The target was a type II toxin-antitoxin system toxin of the RelE/ParE family from Microcystis, and the sequence used may represent one domain of the protein.

Target sequence: MKSKSSIGIGPIFQRDLFNLPKSEAGAALKTFRKISQLTWEQSGQDQGLKWEKINSKKGQKGENLYSFIIRQKYRAIAAREGDYLRILSLHSDYAIAYQ

The binder was a nanobody (VHH) of 119 residues, numbered sequentially along the chain rather than by an antibody scheme.

Starting nanobody: QVQLVESGGGLVQAGGSLRLSCTASGRGFSVLFAAWFRQAPGKEREFLATVNISTGTTYYMDSVKGRFTISRDKGKNTVYLQMDSLKPEDTAVYYCTAFVDGGDFDFYWGQGTQVTVSS

This is the structural model for those sequences.
């Protein structure tokens, strides 16, 4: 049996949560809770999250990077290390998360 | 439902120290993240530091890094800001904030506590 994902919030994103509108910060946290209740495979099958691998760059330790959707509106970037997902950034302007 | 109460502010000479506390009260909730902000007269509110309650992970703005330490006591629903090497420019009202899980996510602000640093 594969383990459920565990979520870490990077310190810069943690700062940015306090600068988001209340409803958007709440939606982000709700999405993180949903992901933490799923295995990686189950997350990939979820129609609302729309996980995508980012092939153009890696995390600082060589981790694979992925994006997912919050409220069909924002994209979050995460670094993946096994069952651990570290949330790095949120693009609240509907901008493309890949730069 | 959830109230945040700051304490520990006051008057201190430059170079001195103060420890601020922020206690969350209420029922049926857990604090996820807490932060300290400050606002000096005539200036915009400034984010200072944050802590993840479950992991203890912290972030500090450069203006306070090395001088201020945010910490928490999960058992008391309390977050602290230890302020050392205080400068007159640290004079402000200090506010705590917290993201809370009480079945739904919400965040709260305290009323603030005055810190005054004299030369």

The site on the toxin comprised helical residues from Pro11 to Asn19 and from Ala25 to Ser36, together with the strand residues Gly8, Ile9 and Tyr84. It combined nonpolar side chains, including Leu17, Phe18, Leu29 and Phe32, with polar ones such as Gln14, Arg15 and Arg33. Every structure and outcome described here was computed, and none was measured. Each step made substitutions in the best nanobody so far, termed the parent, and was compared with it.

The first step, F107I in CDR3, outperformed the starting design in silico. Phe107 had rested against target Lys22 alone, whereas Ile107 kept that contact and also reached target Phe18. The neighboring binder residue Asp106 stopped packing against Lys22. The branched side chain probably helped by adding nonpolar cover to Phe18, and the substitution was carried forward.

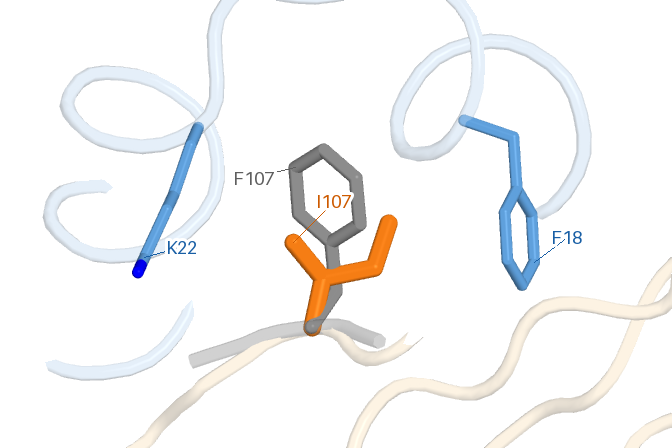
F107I is shown beside target Phe18 and Lys22, with the old side chain in gray, the new one in orange and target residues in blue. Each close-up shows one of several predicted models, with close polar atoms joined by dashes; the text counts only contacts that most of the models share.

F105L, also in CDR3, underperformed the parent by a wide margin. Phe105 had lain against target Leu29, Lys30 and Arg33, but with leucine no reliable complex was predicted. A flat ring can cover both a leucine and the aliphatic stems of basic residues, and the smaller side chain may have been unable to do so.

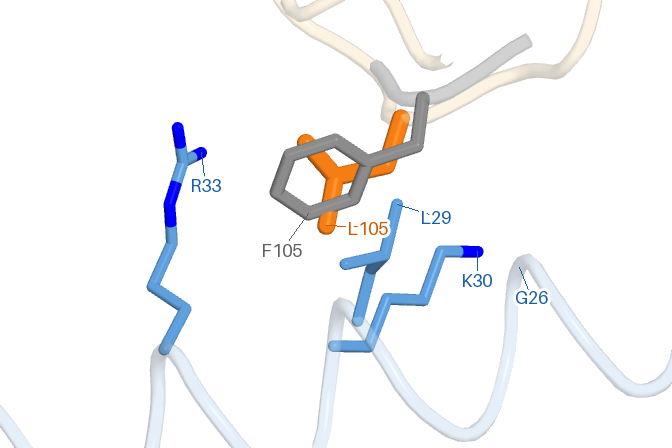
F105L is shown with target Gly26, Leu29, Lys30 and Arg33.

With F105W, the design again underperformed severely in silico. Trp105 retained target Leu29 and Arg33 and exchanged Lys30 for Phe32. Elsewhere, binder Phe33 lost target Leu17, and binder Phe47 and Thr50 lost target Phe18. Aromatic character alone was therefore insufficient, and the larger indole may have disturbed the fit across the rest of the site.

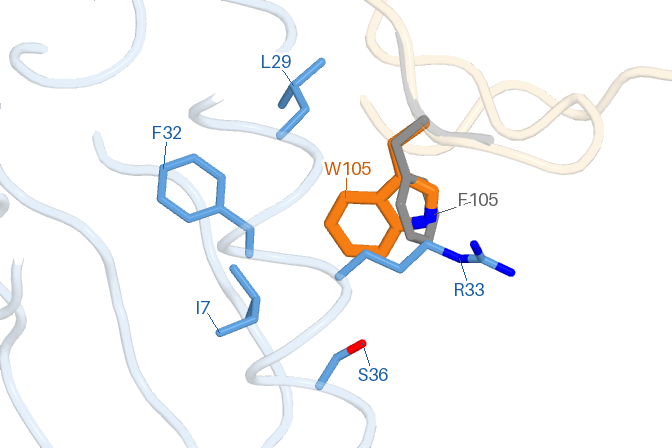
F105W is shown with target Leu29, Phe32, Arg33 and Ser36, with the parent overlaid on the new pose.

In CDR1, F33Q greatly underperformed the parent. Binder Phe33 had spanned target Ile9, Gln14, Leu17 and Phe18, while Gln33 engaged only Gln14, through packing and a hydrogen bond. The nanobody shifted, gaining contacts with target Ile9, Pro11 and Phe32 but losing those of its Phe47 and Thr50 with Phe18. The new hydrogen bond apparently did not compensate for the missing ring.

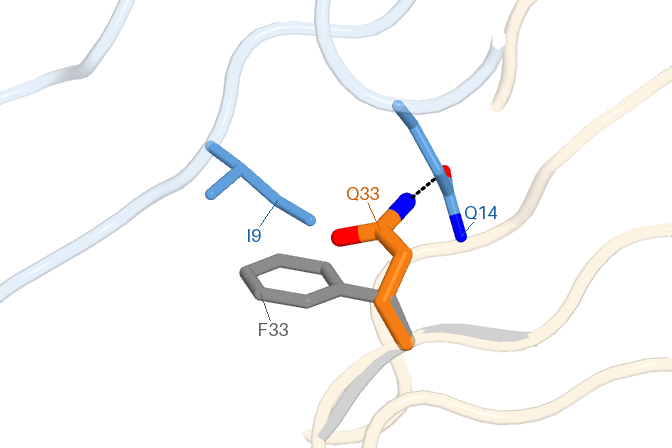
F33Q is shown with target Ile9 and Gln14, with the parent overlaid on the new pose.

The CDR3 substitution F99L underperformed in silico. Phe99 had touched target Leu17, Phe18, Ala25 and Leu29, and leucine kept only Phe18 and Leu29. The pose moved, and binder Phe33 lost both Leu17 and Phe18, although binder Ile107 picked up Leu17. Leucine seemed too small to fill the space between the two helical segments.

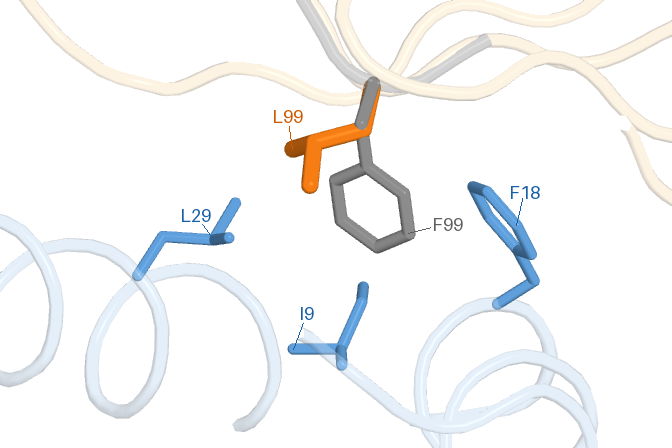
F99L is shown with target Ile9, Phe18 and Leu29, with the parent overlaid on the new pose.

F99I likewise underperformed the parent. Ile99 held target Leu17 and Phe18 but did not reach Ala25 or Leu29, and several other binder residues lost contact with Leu17 or Phe18. Each aliphatic replacement thus preserved only part of the phenylalanine footprint, suggesting that reach mattered as well as hydrophobicity.

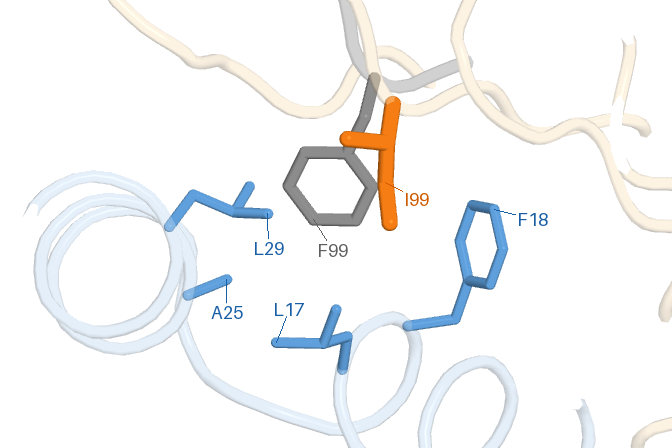
F99I is shown with target Leu17, Phe18, Ala25 and Leu29.

The next step, A35V in CDR1, underperformed in silico. Ala35 had packed against target Phe18, whereas Val35 only grazed Gln14. The nanobody repositioned, and its Phe33 and Phe47 also lost Phe18. Valine branches immediately beside the backbone, and bulk at that point may have displaced the target ring.

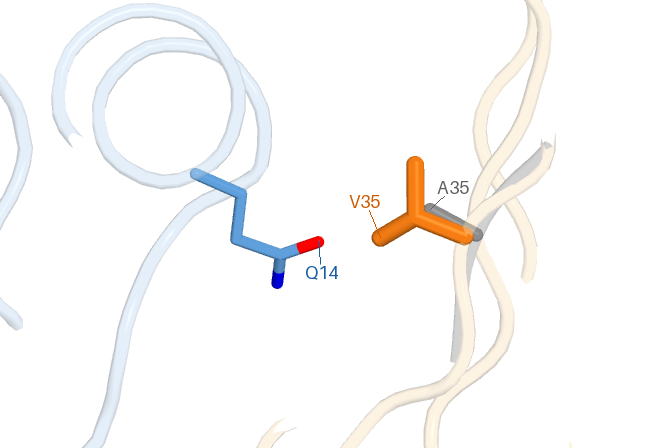
A35V is shown with target Gln14, with the parent overlaid on the new pose.

F33Y outperformed the parent in silico. Tyr33 kept target Ile9 and Gln14, gave up Leu17 and Phe18, reached Gly8 and formed a hydrogen bond to the Ile9 backbone. In the shifted pose, binder Thr50 met target Pro11, Phe99 met Ile9 and Phe105 met Phe32, while Phe47 and Thr50 left Phe18. Similar shifts had accompanied unfavorable substitutions, so the benefit more plausibly came from retaining a ring while anchoring its hydroxyl to the strand. This variant became the parent.

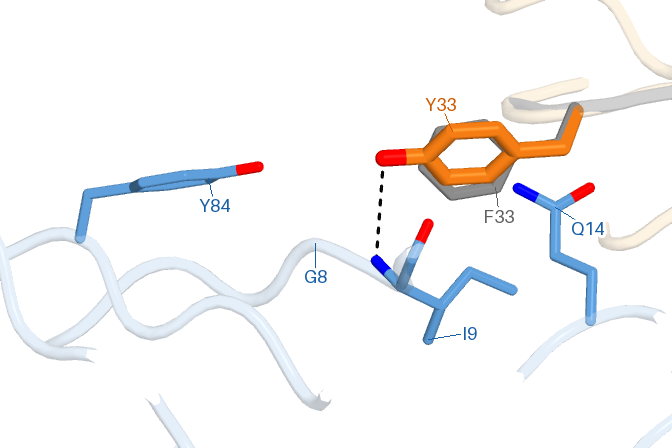
F33Y is shown with target Gly8, Ile9, Gln14 and Tyr84, with the parent overlaid on the new pose.

On the Tyr33 background, F105L underperformed heavily. Phe105 now covered target Leu29, Phe32 and Arg33, of which leucine retained only Leu29, and binder Ile107 lost its own contact with Leu29. A pose was obtained this time, but the reduced coverage again pointed to a need for the phenyl ring.

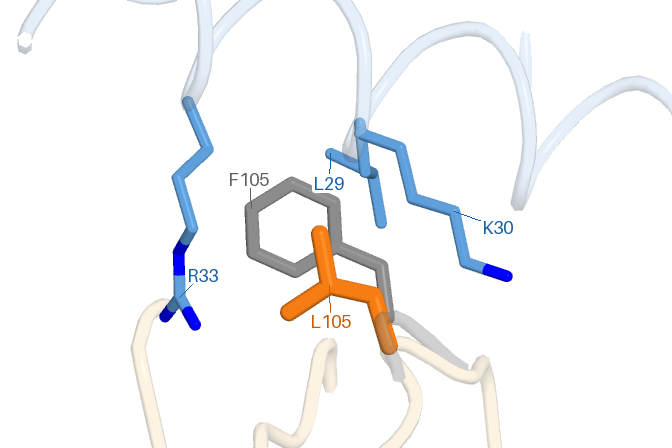
F105L is shown with target Leu29, Lys30 and Arg33, with the parent overlaid on the new pose.

A large underperformance in silico followed F105E. The packing of Phe105 on target Leu29, Phe32 and Arg33 gave way to a complex that could not be modelled with confidence. Glutamate could in principle pair with Arg33, but a carboxylate was probably a poor match for the adjacent nonpolar surface.

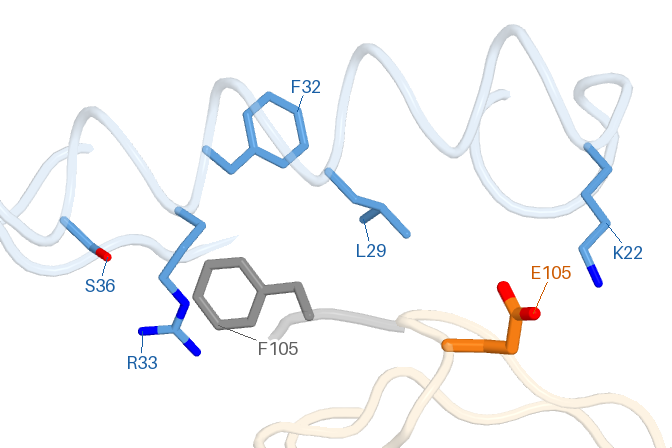
F105E is shown with target Lys22, Leu29, Phe32, Arg33 and Ser36, with the variant overlaid on the parent's pose.

The combination of Y33Q with the CDR3 substitutions D104E and D106N markedly underperformed the parent. Gln33 lacked the backbone hydrogen bond of tyrosine and only brushed target Ile9 and Gln14. Glu104 lost the marginal contact of Asp104 with target Arg33, and Asn106, like Asp106, skimmed Leu29. Binder Ala35 and Phe99 also lost target Phe18. The result agreed with the earlier glutamine at position 33, although the individual effects could not be separated.

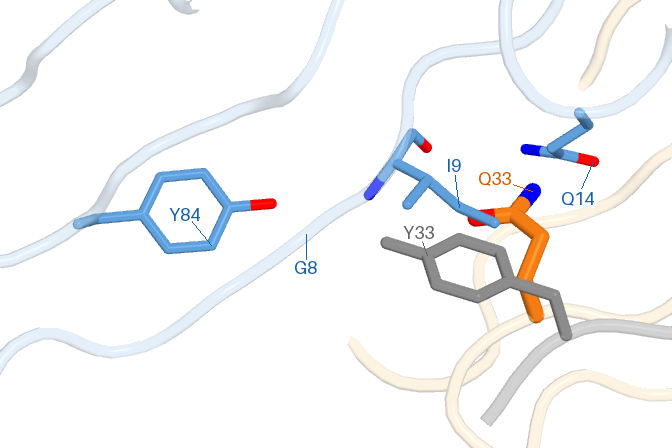
Y33Q is shown with target Gly8, Ile9, Gln14 and Tyr84.

F105S also fell far short, underperforming the parent in silico. Serine offered almost none of the surface with which Phe105 had covered target Leu29, Phe32 and Arg33, and no dependable pose emerged. Smaller, larger and charged replacements had now all fared poorly, consistent with a close fit to phenylalanine.

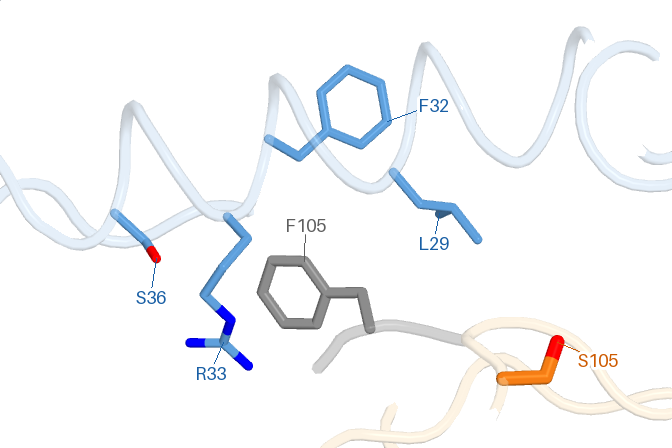
F105S is shown with target Leu29, Phe32, Arg33 and Ser36, with the variant overlaid on the parent's pose.

Adding a hydroxyl through F99Y gave a design that underperformed the parent. Phe99 had contacted target Ile9, Phe18 and Leu29. Tyr99 left Ile9, added Leu17 and Ala25, and hydrogen-bonded to the Leu17 backbone. However, the pose changed, so that binder Tyr33 lost its hydrogen bond to Ile9 and Phe105 lost target Phe32. The local gain appeared to come at the expense of a better overall arrangement.

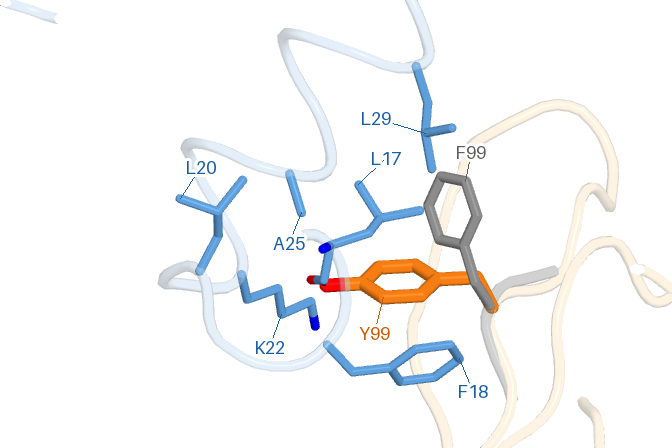
F99Y is shown with target Leu17, Phe18, Lys22, Ala25 and Leu29, with the parent overlaid on the new pose.

Y33L underperformed in silico as well. Leu33 packed against target Gln14 and Phe18, abandoning Gly8 and Ile9, and had no group to replace the tyrosine hydroxyl. The nanobody moved, recovering hydrogen bonds from its Thr57 to target Gln14 and from its Tyr59 to Arg15, but Phe99 lost Ile9 and Phe105 lost Phe32. This supported the inference that Tyr33 helped hold the favored orientation.

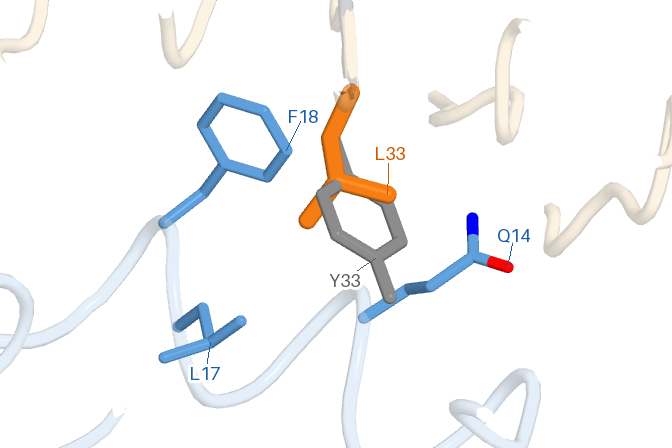
Y33L is shown with target Gln14, Leu17 and Phe18, with the parent overlaid on the new pose.

Made together in CDR3, D101P, D104E and I107R substantially underperformed the parent. Pro101 forfeited the salt bridge of Asp101 to target Arg33, while Glu104 formed one with Lys30. Arg107 packed on target Phe18 and hydrogen-bonded to its backbone, but lacked the contacts of Ile107 with Leu17 and Leu29. The pose shifted, and binder Gly103 lost its backbone hydrogen bond to Arg33. Both the release of Arg33 and the reduced nonpolar packing may have contributed.

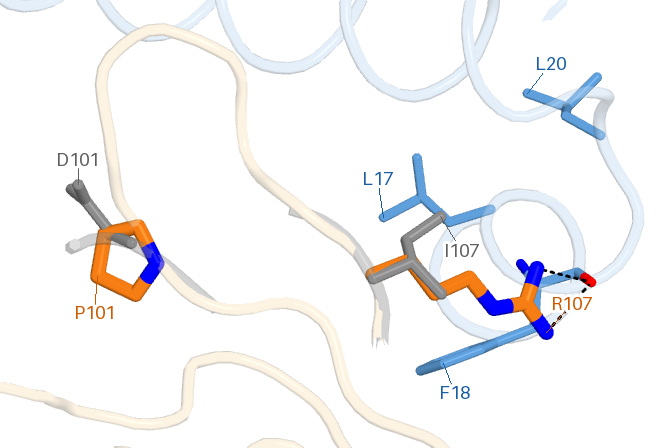
I107R and D101P are shown with target Leu17, Phe18 and Leu20, with the parent overlaid on the new pose.

The single substitution I107D underperformed sharply in silico. Asp107 packed against target Lys22 and formed a salt bridge with it, in place of the contacts of isoleucine with Leu17, Phe18 and Leu29. The nanobody shifted, and its Tyr33 lost the hydrogen bond to target Ile9. An exposed ion pair was probably worth less than the nonpolar packing it replaced.

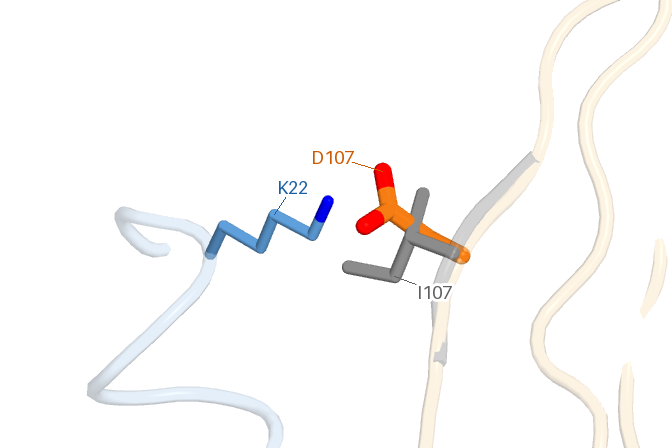
I107D is shown with target Lys22, with the parent overlaid on the new pose.

A35L, T55G and D106Y in combination outperformed the parent in silico and were retained. Leu35 kept the contact of alanine with target Phe18 and added Gln14, and binder Phe99 regained target Leu17. Position 55 in CDR2 had no stable target contact before or after, and Tyr106 touched Leu29 as lightly as Asp106 had. Leucine branches farther from the backbone than valine and may have fitted better for that reason, but no variant isolated its effect, and the contacts suggested no role for the other two substitutions.

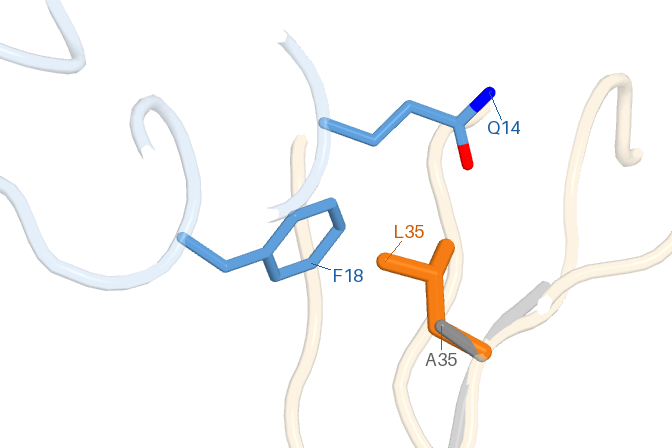
A35L is shown with target Gln14 and Phe18.

This variant was the best overall. It carried F33Y, A35L, T55G, D106Y and F107I, had a confidently predicted interface, and far outperformed the starting nanobody in silico.

Final nanobody: QVQLVESGGGLVQAGGSLRLSCTASGRGFSVLYALWFRQAPGKEREFLATVNISGGTTYYMDSVKGRFTISRDKGKNTVYLQMDSLKPEDTAVYYCTAFVDGGDFYIYWGQGTQVTVSS

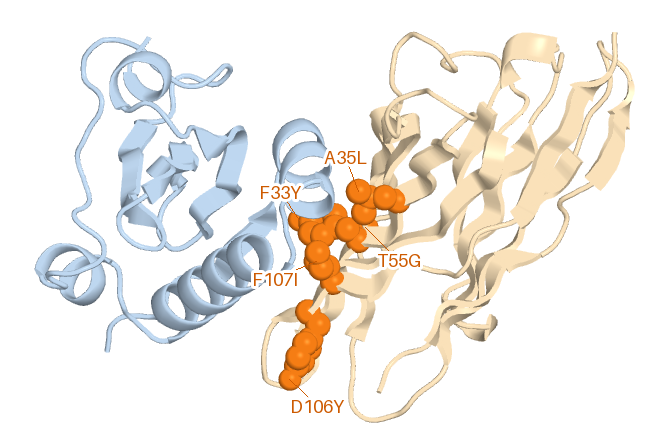
The final complex is shown with the target in pale blue, the binder in pale orange and the side chains that differ from the start as orange spheres.

Overall, the predictions favored a closely fitted nonpolar surface held in place by a few polar contacts. Target Phe18 was enclosed by binder Leu35, Phe37, Thr97, Phe99, Ile107 and Trp109. Phenylalanine was preferred at binder position 99, where it spanned target Ile9, Leu17, Phe18, Leu29 and Phe32, and most strongly at 105, against Leu29, Phe32 and Arg33. Position 107 favored isoleucine, and position 33 favored tyrosine, which could both pack and hydrogen-bond to the target Ile9 backbone. Binder Thr50 hydrogen-bonded to target Gln14, while Asp101 and the Gly103 backbone engaged target Arg33, although none of these was tested alone. The predictions argued against valine at 35, glutamine or leucine at 33, any of the tested replacements at 99 or 105, and charge at 107. New hydrogen bonds or salt bridges were disfavored when they cost the ring packing or displaced the Tyr33 anchor.